# Antibody Fv mutations against a quercetin 2,3-dioxygenase cupin domain protein

The target is a quercetin 2,3-dioxygenase C-terminal cupin domain-containing protein from Chromobacteriaceae, possibly a single domain of it.

Target sequence (residues unprefixed): MNTDNVVALITPGPQRHLARFHIALGDPSLIYGQQDIASITFRREGNELALYHMALGISETRRIVLPGDEIQLQVDSKMLLIIVRAVSATHVLIDA

Starting Fv (heavy chain H: and light chain L:, each numbered sequentially): VH: QVQLQQSGAELVRPGASVTLSCKASGYTYPGFTIHWVKQTPVHGLEWIGTIIIDYGIAAYNQKFKGKAILTAGKSSSTAYMELRSLTSEDSAVYYCTGFDRPIIYWGQGTLVTVSA VL: DVVMTQTPLSLPVSLGDQASISCRSSQSLRSLNGVSFVHWYLQKPGQSPNLLIYKASNRASGVPDRFSGSGSGTDFTLKISRVEAEDLGVYFCSQAQIAPMTFGGGTKLEIK

Computed backbone of the complex, before any changes:
Amino acid sequence: MNTDNVVALITPGPQRHLARFHIALGDPSLIYGQQDIASITFRREGNELALYHMALGISETRRIVLPGDEIQLQVDSKMLLIIVRAVSATHVLIDA
Amino acid sequence: QVQLQQSGAELVRPGASVTLSCKASGYTYPGFTIHWVKQTPVHGLEWIGTIIIDYGIAAYNQKFKGKAILTAGKSSSTAYMELRSLTSEDSAVYYCTGFDRPIIYWGQGTLVTVSA
Amino acid sequence: DVVMTQTPLSLPVSLGDQASISCRSSQSLRSLNGVSFVHWYLQKPGQSPNLLIYKASNRASGVPDRFSGSGSGTDFTLKISRVEAEDLGVYFCSQAQIAPMTFGGGTKLEIK
Repeated sequence: MNTDNVVALITPGPQRHLARFHIALGDPSLIYGQQDIASITFRREGNELALYHMALGISETRRIVLPGDEIQLQVDSKMLLIIVRAVSATHVLIDA
Repeated sequence: QVQLQQSGAELVRPGASVTLSCKASGYTYPGFTIHWVKQTPVHGLEWIGTIIIDYGIAAYNQKFKGKAILTAGKSSSTAYMELRSLTSEDSAVYYCTGFDRPIIYWGQGTLVTVSA
Repeated sequence: DVVMTQTPLSLPVSLGDQASISCRSSQSLRSLNGVSFVHWYLQKPGQSPNLLIYKASNRASGVPDRFSGSGSGTDFTLKISRVEAEDLGVYFCSQAQIAPMTFGGGTKLEIK
């Protein structure tokens, strides 16, 4: 299945370095767990950047984020670190 | 509004396979996800697994790996579940369910009866 | 797996009574944001489950305010302040925080 909406696939695990992702606002980035496919989506809401995290396809949280923020997300039994680097009108840059 | 329409009841023999469908309409989020849930009187509600329709990417409850195979058709907005090597323990009502903020939607359920 | 232990299994009431249903998880369900992804459903005869309470304490749209949810960590409660005939059926709690998603065994709310 191919779609233009999937910008990044993020694999949590015991990694020593972060990778950099350019993610279009509104597009989900998928995070593979063993029994879960979590996702994150960044949306511009007014003058704010919102991060939506979906776990188990039905468990959603929302938080406002800023460049420089460090965000920890749980996927299955593992923790994923996300660092917001920059945001433009159409994209967000993250290290994860 | 999201609507989930499930396929009709199935009467099948042990050892066969059956494929159930769940057609989703009215969602806009490309990460929209369908979950499959089994209901029996003995075990209650059991989560089988999940699939993101637009991407066809699935994850499973370990208990159901090998029993259930989840697929999707993006153009038809339909999730499918194949149940393999049927036994009487697979007789159940199977639901699909999905989240579209802030509502959790359920299909009407599909009865599967496995009978010799 | 997180075990959701629901009590009582059967809850006979008279109309107008207060009802209380307990759901206890085998592990803490406190997420990083302090939110517990515990949901309550009512399944009426011949129907699919319908959402009543999400995230432990939030009423779903159209759910009367006689329904309330509370709790955090491992102990969660659904209360009905004045039971009406339309409230009869089987109530399920669920957790959707730690895979695999799991459900309580159900509580049948029925007339004495």

All structures and binding outcomes here are predictions, with no experimental measurements behind them.

## Design 1: H:D54I

H:D54I is predicted to be neutral for binding relative to the starting Fv. The CDR-H2 aspartate has no stable target contact, and isoleucine only grazes M1, so the added hydrophobic surface probably has little to bury against. The starting Fv remains the current lead.

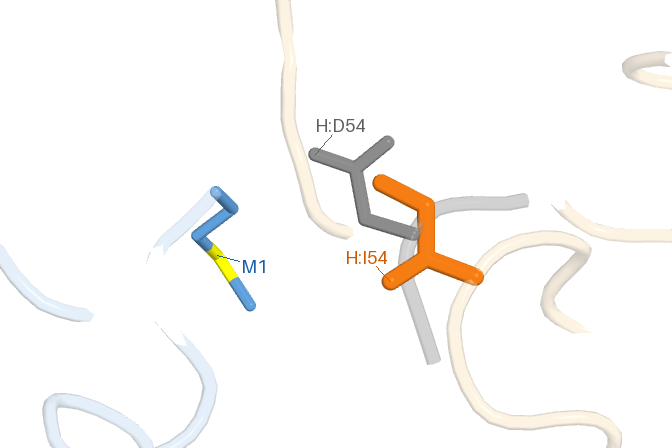
H:D54I near target M1, with the old side chain in gray, the new one in orange and target residues in blue. Dashes in these pictures mark polar contacts in a single prediction; some don't hold up in repeat predictions, and the text doesn't count them.

## Design 2: H:G31F

The modelled effect of H:G31F is to improve binding. Glycine at this CDR-H1 position only brushes P28, whereas phenylalanine packs against P28, L30 and S39. Covering this largely nonpolar patch with a ring plausibly outweighs a few lost CDR-H2 contacts. This design becomes the current lead.

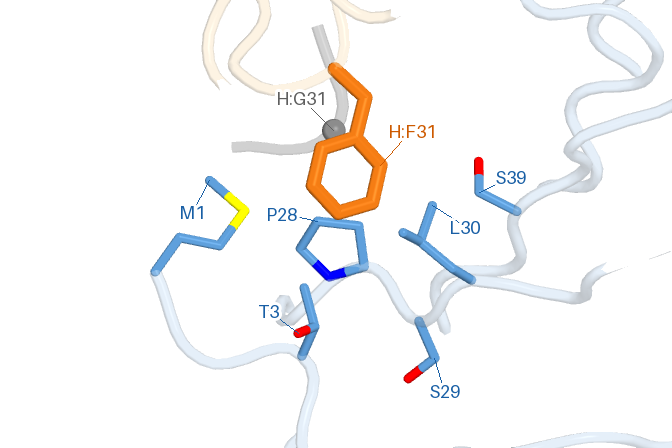
H:G31F with target P28, L30 and S39.

## Design 3: H:Y55K/L:N33D

H:Y55K/L:N33D makes predicted binding no different. In CDR-H2, H:K55 trades the tyrosine's packing on M1 for a salt bridge with D4. In CDR-L1, L:D33 still touches T61 but loses the asparagine's hydrogen bond to the R62 backbone. The mutations may offset each other or may each matter little, and neither is kept.

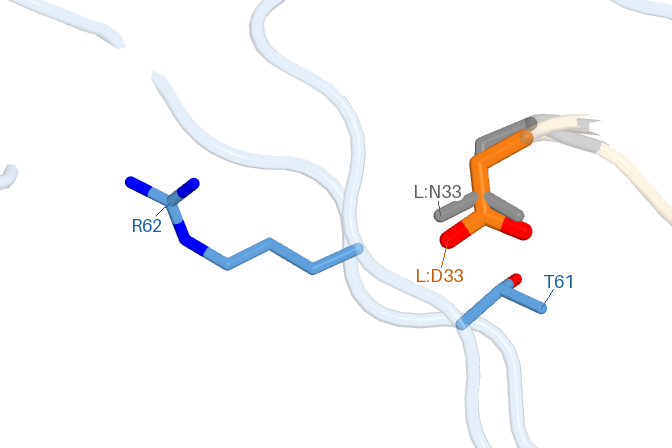
L:N33D with target T61 and R62.

## Design 4: H:H35F

In the modelling, H:H35F appears to compromise binding. The CDR-H1 histidine packs on L56 and hydrogen-bonds to its backbone, while phenylalanine contacts I58 instead. H:W47 and L:A99 also lose L56, suggesting that the larger ring disturbs the fit around this target loop. The current lead stands.

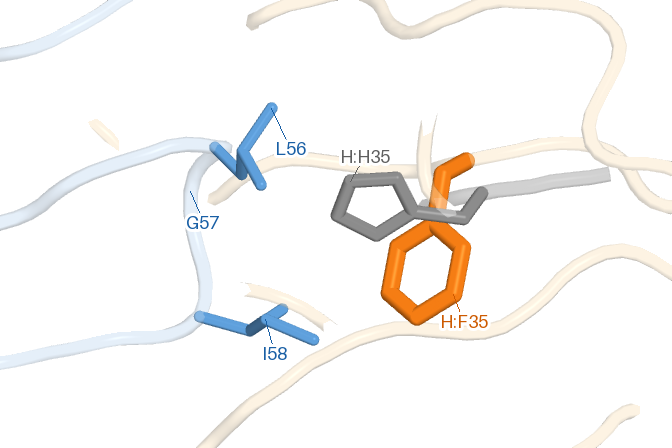
H:H35F with target L56, G57 and I58.

## Design 5: L:S31Q

For L:S31Q, computed binding probably deteriorates. The CDR-L1 serine only skims T61, and glutamine reaches Q74 just as faintly. Nearby L:N33 loses its packing on T61, but these small shifts do not clearly explain the result. Serine stays.

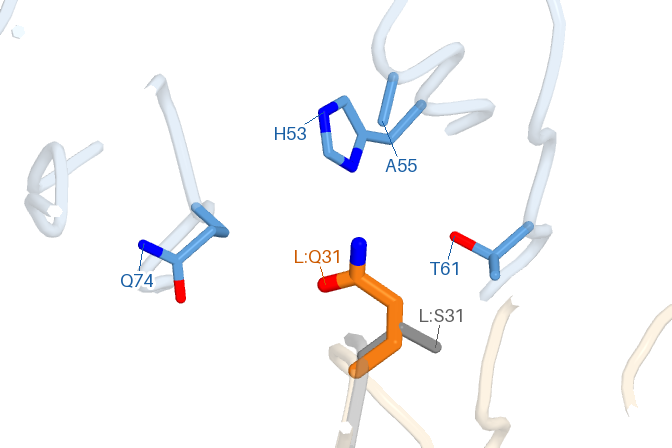
L:S31Q with target T61 and Q74.

## Design 6: L:A99K

Computed against the current lead, L:A99K is strongly negative for binding. Lysine keeps the CDR-L3 alanine's contacts with Q35, D36 and L56 and adds a hydrogen bond to the Q35 backbone. However, H:H35 and H:W47 lose their packing on L56, and H:Q62 loses its hydrogen bond to Q35. The long, charged side chain may crowd its neighbours, and it is dropped.

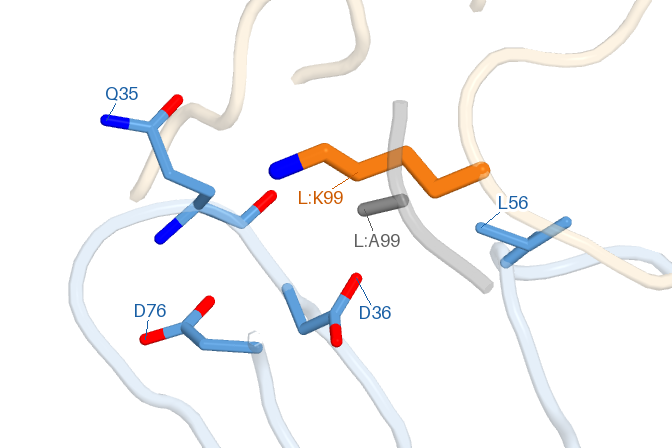
L:A99K with target Q35, D36, L56 and D76.

## Design 7: L:F37M

L:F37M is predicted to be detrimental to binding. The CDR-L1 phenylalanine lies across the strand residues S59, E60 and T61, while methionine misses E60. Contacts shift elsewhere too, with H:W47 and L:A99 leaving L56. A flat, rigid ring probably covers this strand better than a flexible chain, and phenylalanine is retained.

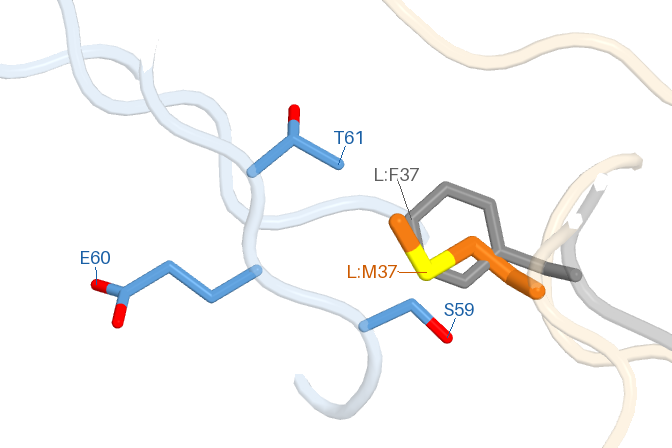
L:F37M with target S59, E60 and T61.

## Design 8: L:P100V

The modelled effect of L:P100V is to reduce binding. Both residues have only marginal contact with Q35, but valine costs the packing of L:A99 and H:W47 on L56, and of H:I57 on I37. Proline restricts the backbone, so its role may be to hold CDR-L3 in shape. The current lead is unchanged.

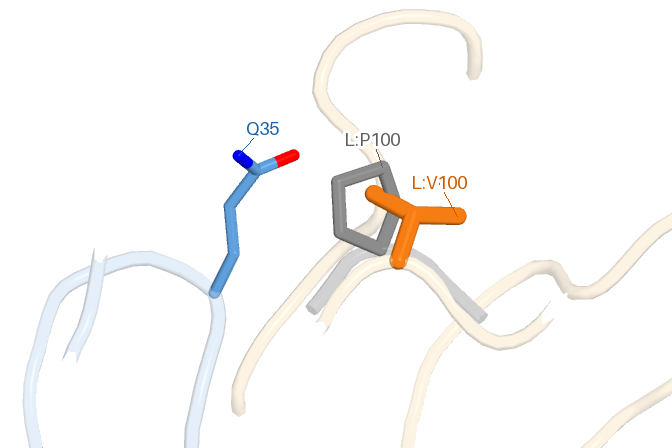
L:P100V beside target Q35.

## Design 9: H:F99M

H:F99M makes predicted binding weaker. Methionine in CDR-H3 reaches the same partners as phenylalanine, M54 and I58, yet H:W47 and L:A99 again lose L56. The ring's shape may matter as well as its hydrophobicity, though the direct contacts do not show this. The mutation is set aside.

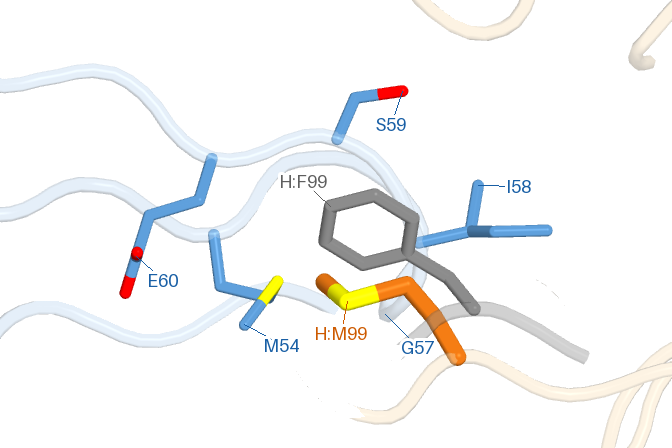
H:F99M with target M54, I58 and E60.

## Design 10: H:I52K

In the modelling, H:I52K appears to compromise binding severely. The CDR-H2 isoleucine packs on L30. Lysine does too, and adds packing on I37 and a hydrogen bond to its backbone, but H:F31 loses L30 and S39. Placing a charge among nonpolar side chains probably costs more than the new bond returns. Isoleucine stays.

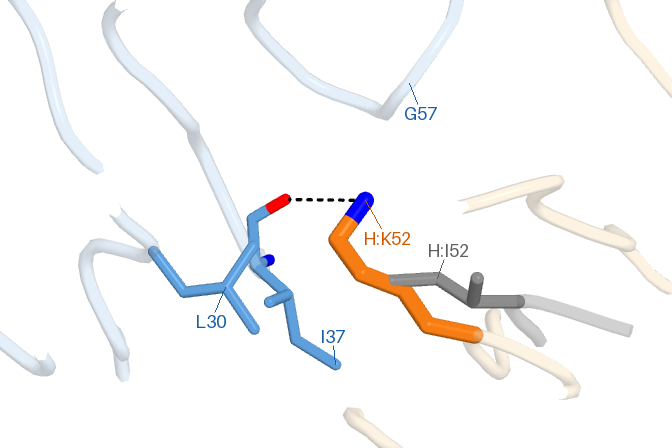
H:I52K with target L30, I37 and G57.

## Design 11: H:F99Y

For H:F99Y, computed binding probably deteriorates. Tyrosine keeps M54 and I58 and gains a hydrogen bond to E60, but H:H35, H:W47 and L:A99 all lose packing on L56. Together with the methionine result, this suggests a site closely fitted to phenylalanine, where even an added hydroxyl shifts the surroundings. H:F99 is retained.

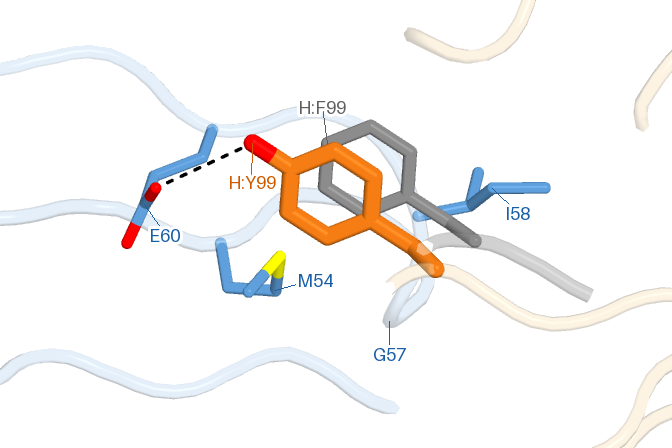
H:F99Y with target M54, I58 and E60.

## Design 12: H:H35I

Computed against the current lead, H:H35I is positive for binding. Like phenylalanine here, isoleucine gives up the histidine's hydrogen bond and packing with L56 and contacts I58. This time H:W47 holds on to L56, although L:A99 does not. The hydrogen bond thus looks dispensable, provided the replacement is compact enough to fit. The current lead now carries H:G31F/H:H35I.

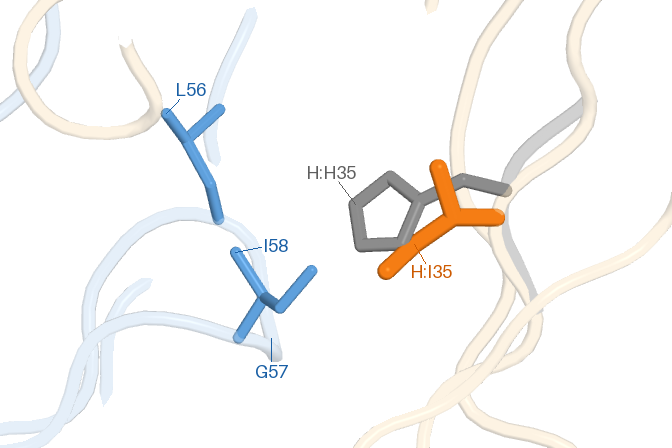
H:H35I with target L56, G57 and I58.

## Design 13: L:L32I/L:P100Y

L:L32I/L:P100Y is predicted to be highly detrimental to binding. In CDR-L1, isoleucine keeps the leucine's contact with R63 and adds L73. In CDR-L3, tyrosine packs on Q35, which proline only grazes, while H:W47 loses Q35. The earlier valine result makes losing proline the likelier cause, but this pair does not separate the two. Neither is carried forward.

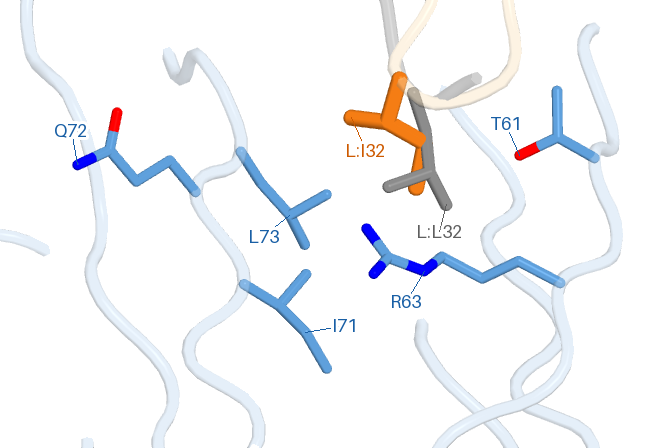
L:L32I with target R63, I71 and L73.

## Design 14: H:Y29T/L:A99H

The modelled effect of H:Y29T/L:A99H is to reduce binding sharply. In CDR-H1, threonine loses the tyrosine's hydrogen bond to S39 and finds no stable partner. L:H99 adds hydrogen bonds to Q35, but H:W47 loses both Q35 and L56, echoing the disruption seen with L:A99K. H:R101 also comes near the like-charged R43. Either mutation could be responsible, and both are dropped.

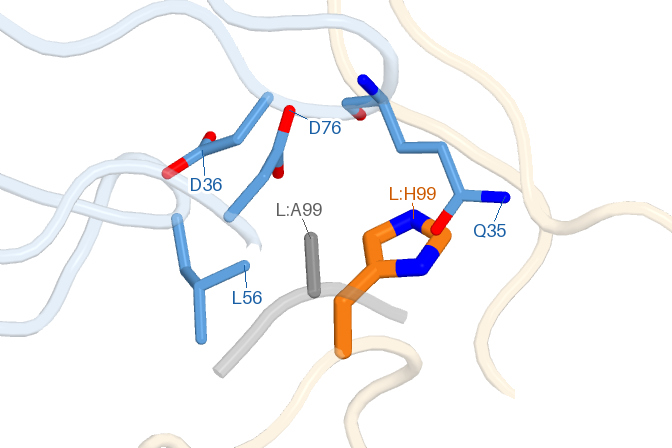
L:A99H with target Q35, D36, L56 and D76.

## Design 15: H:I57V/L:P100H

H:I57V/L:P100H makes predicted binding much weaker. The shorter valine in CDR-H2 contacts L30 and Y32 in place of I37. L:H100 hydrogen-bonds to Q35, but L:A99 loses Q35 and H:W47 loses L56. This fits a structural role for the proline, although valine may share the blame. The current lead stands.

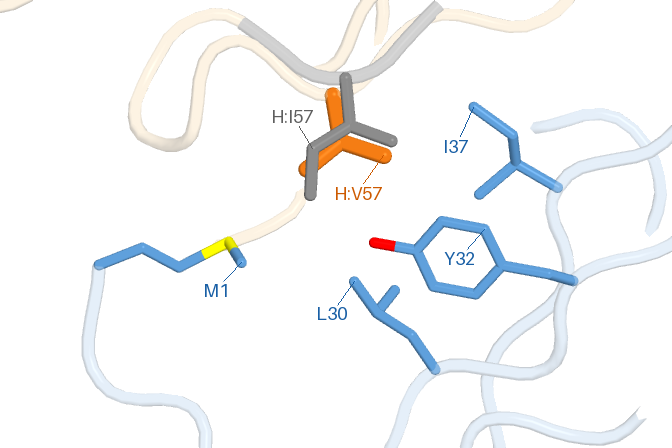
H:I57V with target L30, Y32 and I37.

## Design 16: H:A59T/L:L32I

In the modelling, H:A59T/L:L32I appears to boost binding. In CDR-H2, threonine keeps the alanine's packing on Q35 and I37, gives up D36 and hydrogen-bonds to the Q35 backbone. L:I32 extends from R63 to L51, H53, T61, I71 and L73, and its backbone hydrogen-bonds to R63. L:N33 also engages T61.

This largely hydrophobic strand surface plausibly suits isoleucine, but the same mutation packs less widely alongside L:P100Y, and neither change is tested alone. Both join the current lead.

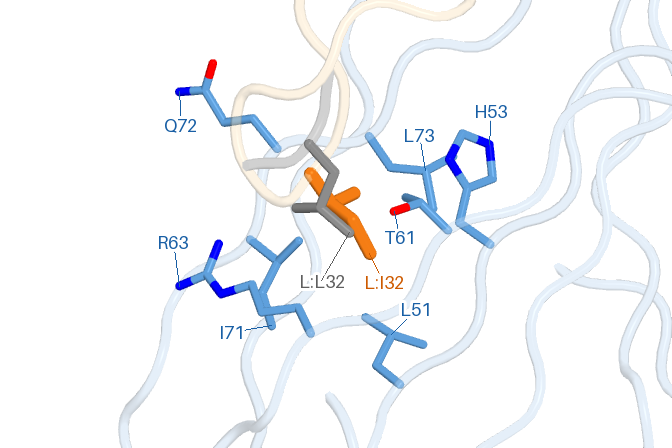
L:L32I with target L51, H53, T61, R63, I71 and L73.

## Design 17: H:T59M

For H:T59M, computed binding probably deteriorates. Methionine keeps Q35 and I37 and reaches Y32, but it has no hydroxyl to bond with the Q35 backbone. L:I32 also loses its packing on R63. A small polar side chain seems to suit this position better, and threonine stays.

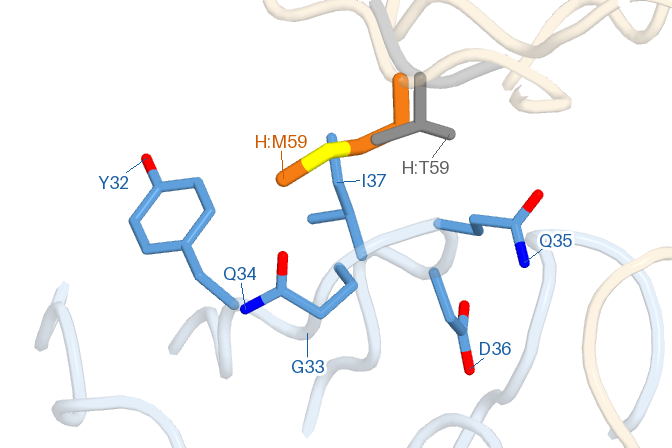
H:T59M with target Y32, Q35 and I37.

## What the predictions favor

The best design carries H:G31F/H:H35I/H:A59T/L:L32I. It is predicted to bind far better than the starting Fv, with a confidently modelled interface.

Final sequence: VH: QVQLQQSGAELVRPGASVTLSCKASGYTYPFFTIIWVKQTPVHGLEWIGTIIIDYGIATYNQKFKGKAILTAGKSSSTAYMELRSLTSEDSAVYYCTGFDRPIIYWGQGTLVTVSA VL: DVVMTQTPLSLPVSLGDQASISCRSSQSLRSINGVSFVHWYLQKPGQSPNLLIYKASNRASGVPDRFSGSGSGTDFTLKISRVEAEDLGVYFCSQAQIAPMTFGGGTKLEIK

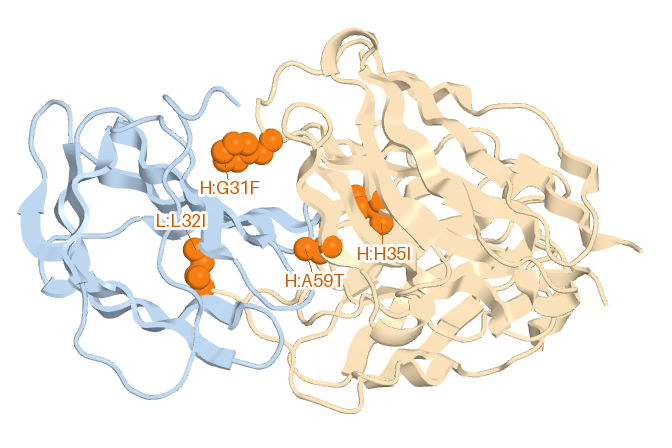
The final complex, with the target in pale blue, the binder in pale orange and side chains that differ from the start as orange spheres.

The predictions favor well-fitted nonpolar side chains on the target's hydrophobic patches. Around P28, L30 and I37, this means an aromatic ring at H:31, supported by H:I52 and H:I57. At M54 and I58, they prefer phenylalanine at H:99 to methionine or tyrosine, and isoleucine at H:35 to histidine or phenylalanine.

Along the strand from S59 to R63, L:F37 provides a flat packing surface and H:R101 forms a salt bridge with E60. L:I32 covers the adjoining L51, I71 and L73. Near Q35, the models favor small side chains and a constrained loop: H:T59, L:A99 and L:P100. The benefits of H:T59 and L:I32 are seen only together.

The changes to avoid are a charge at H:52, bulk at L:99 and replacement of L:P100. Every design in which H:W47 loses L56 is predicted to bind worse, and a new hydrogen bond repeatedly fails to make up for disturbed packing nearby.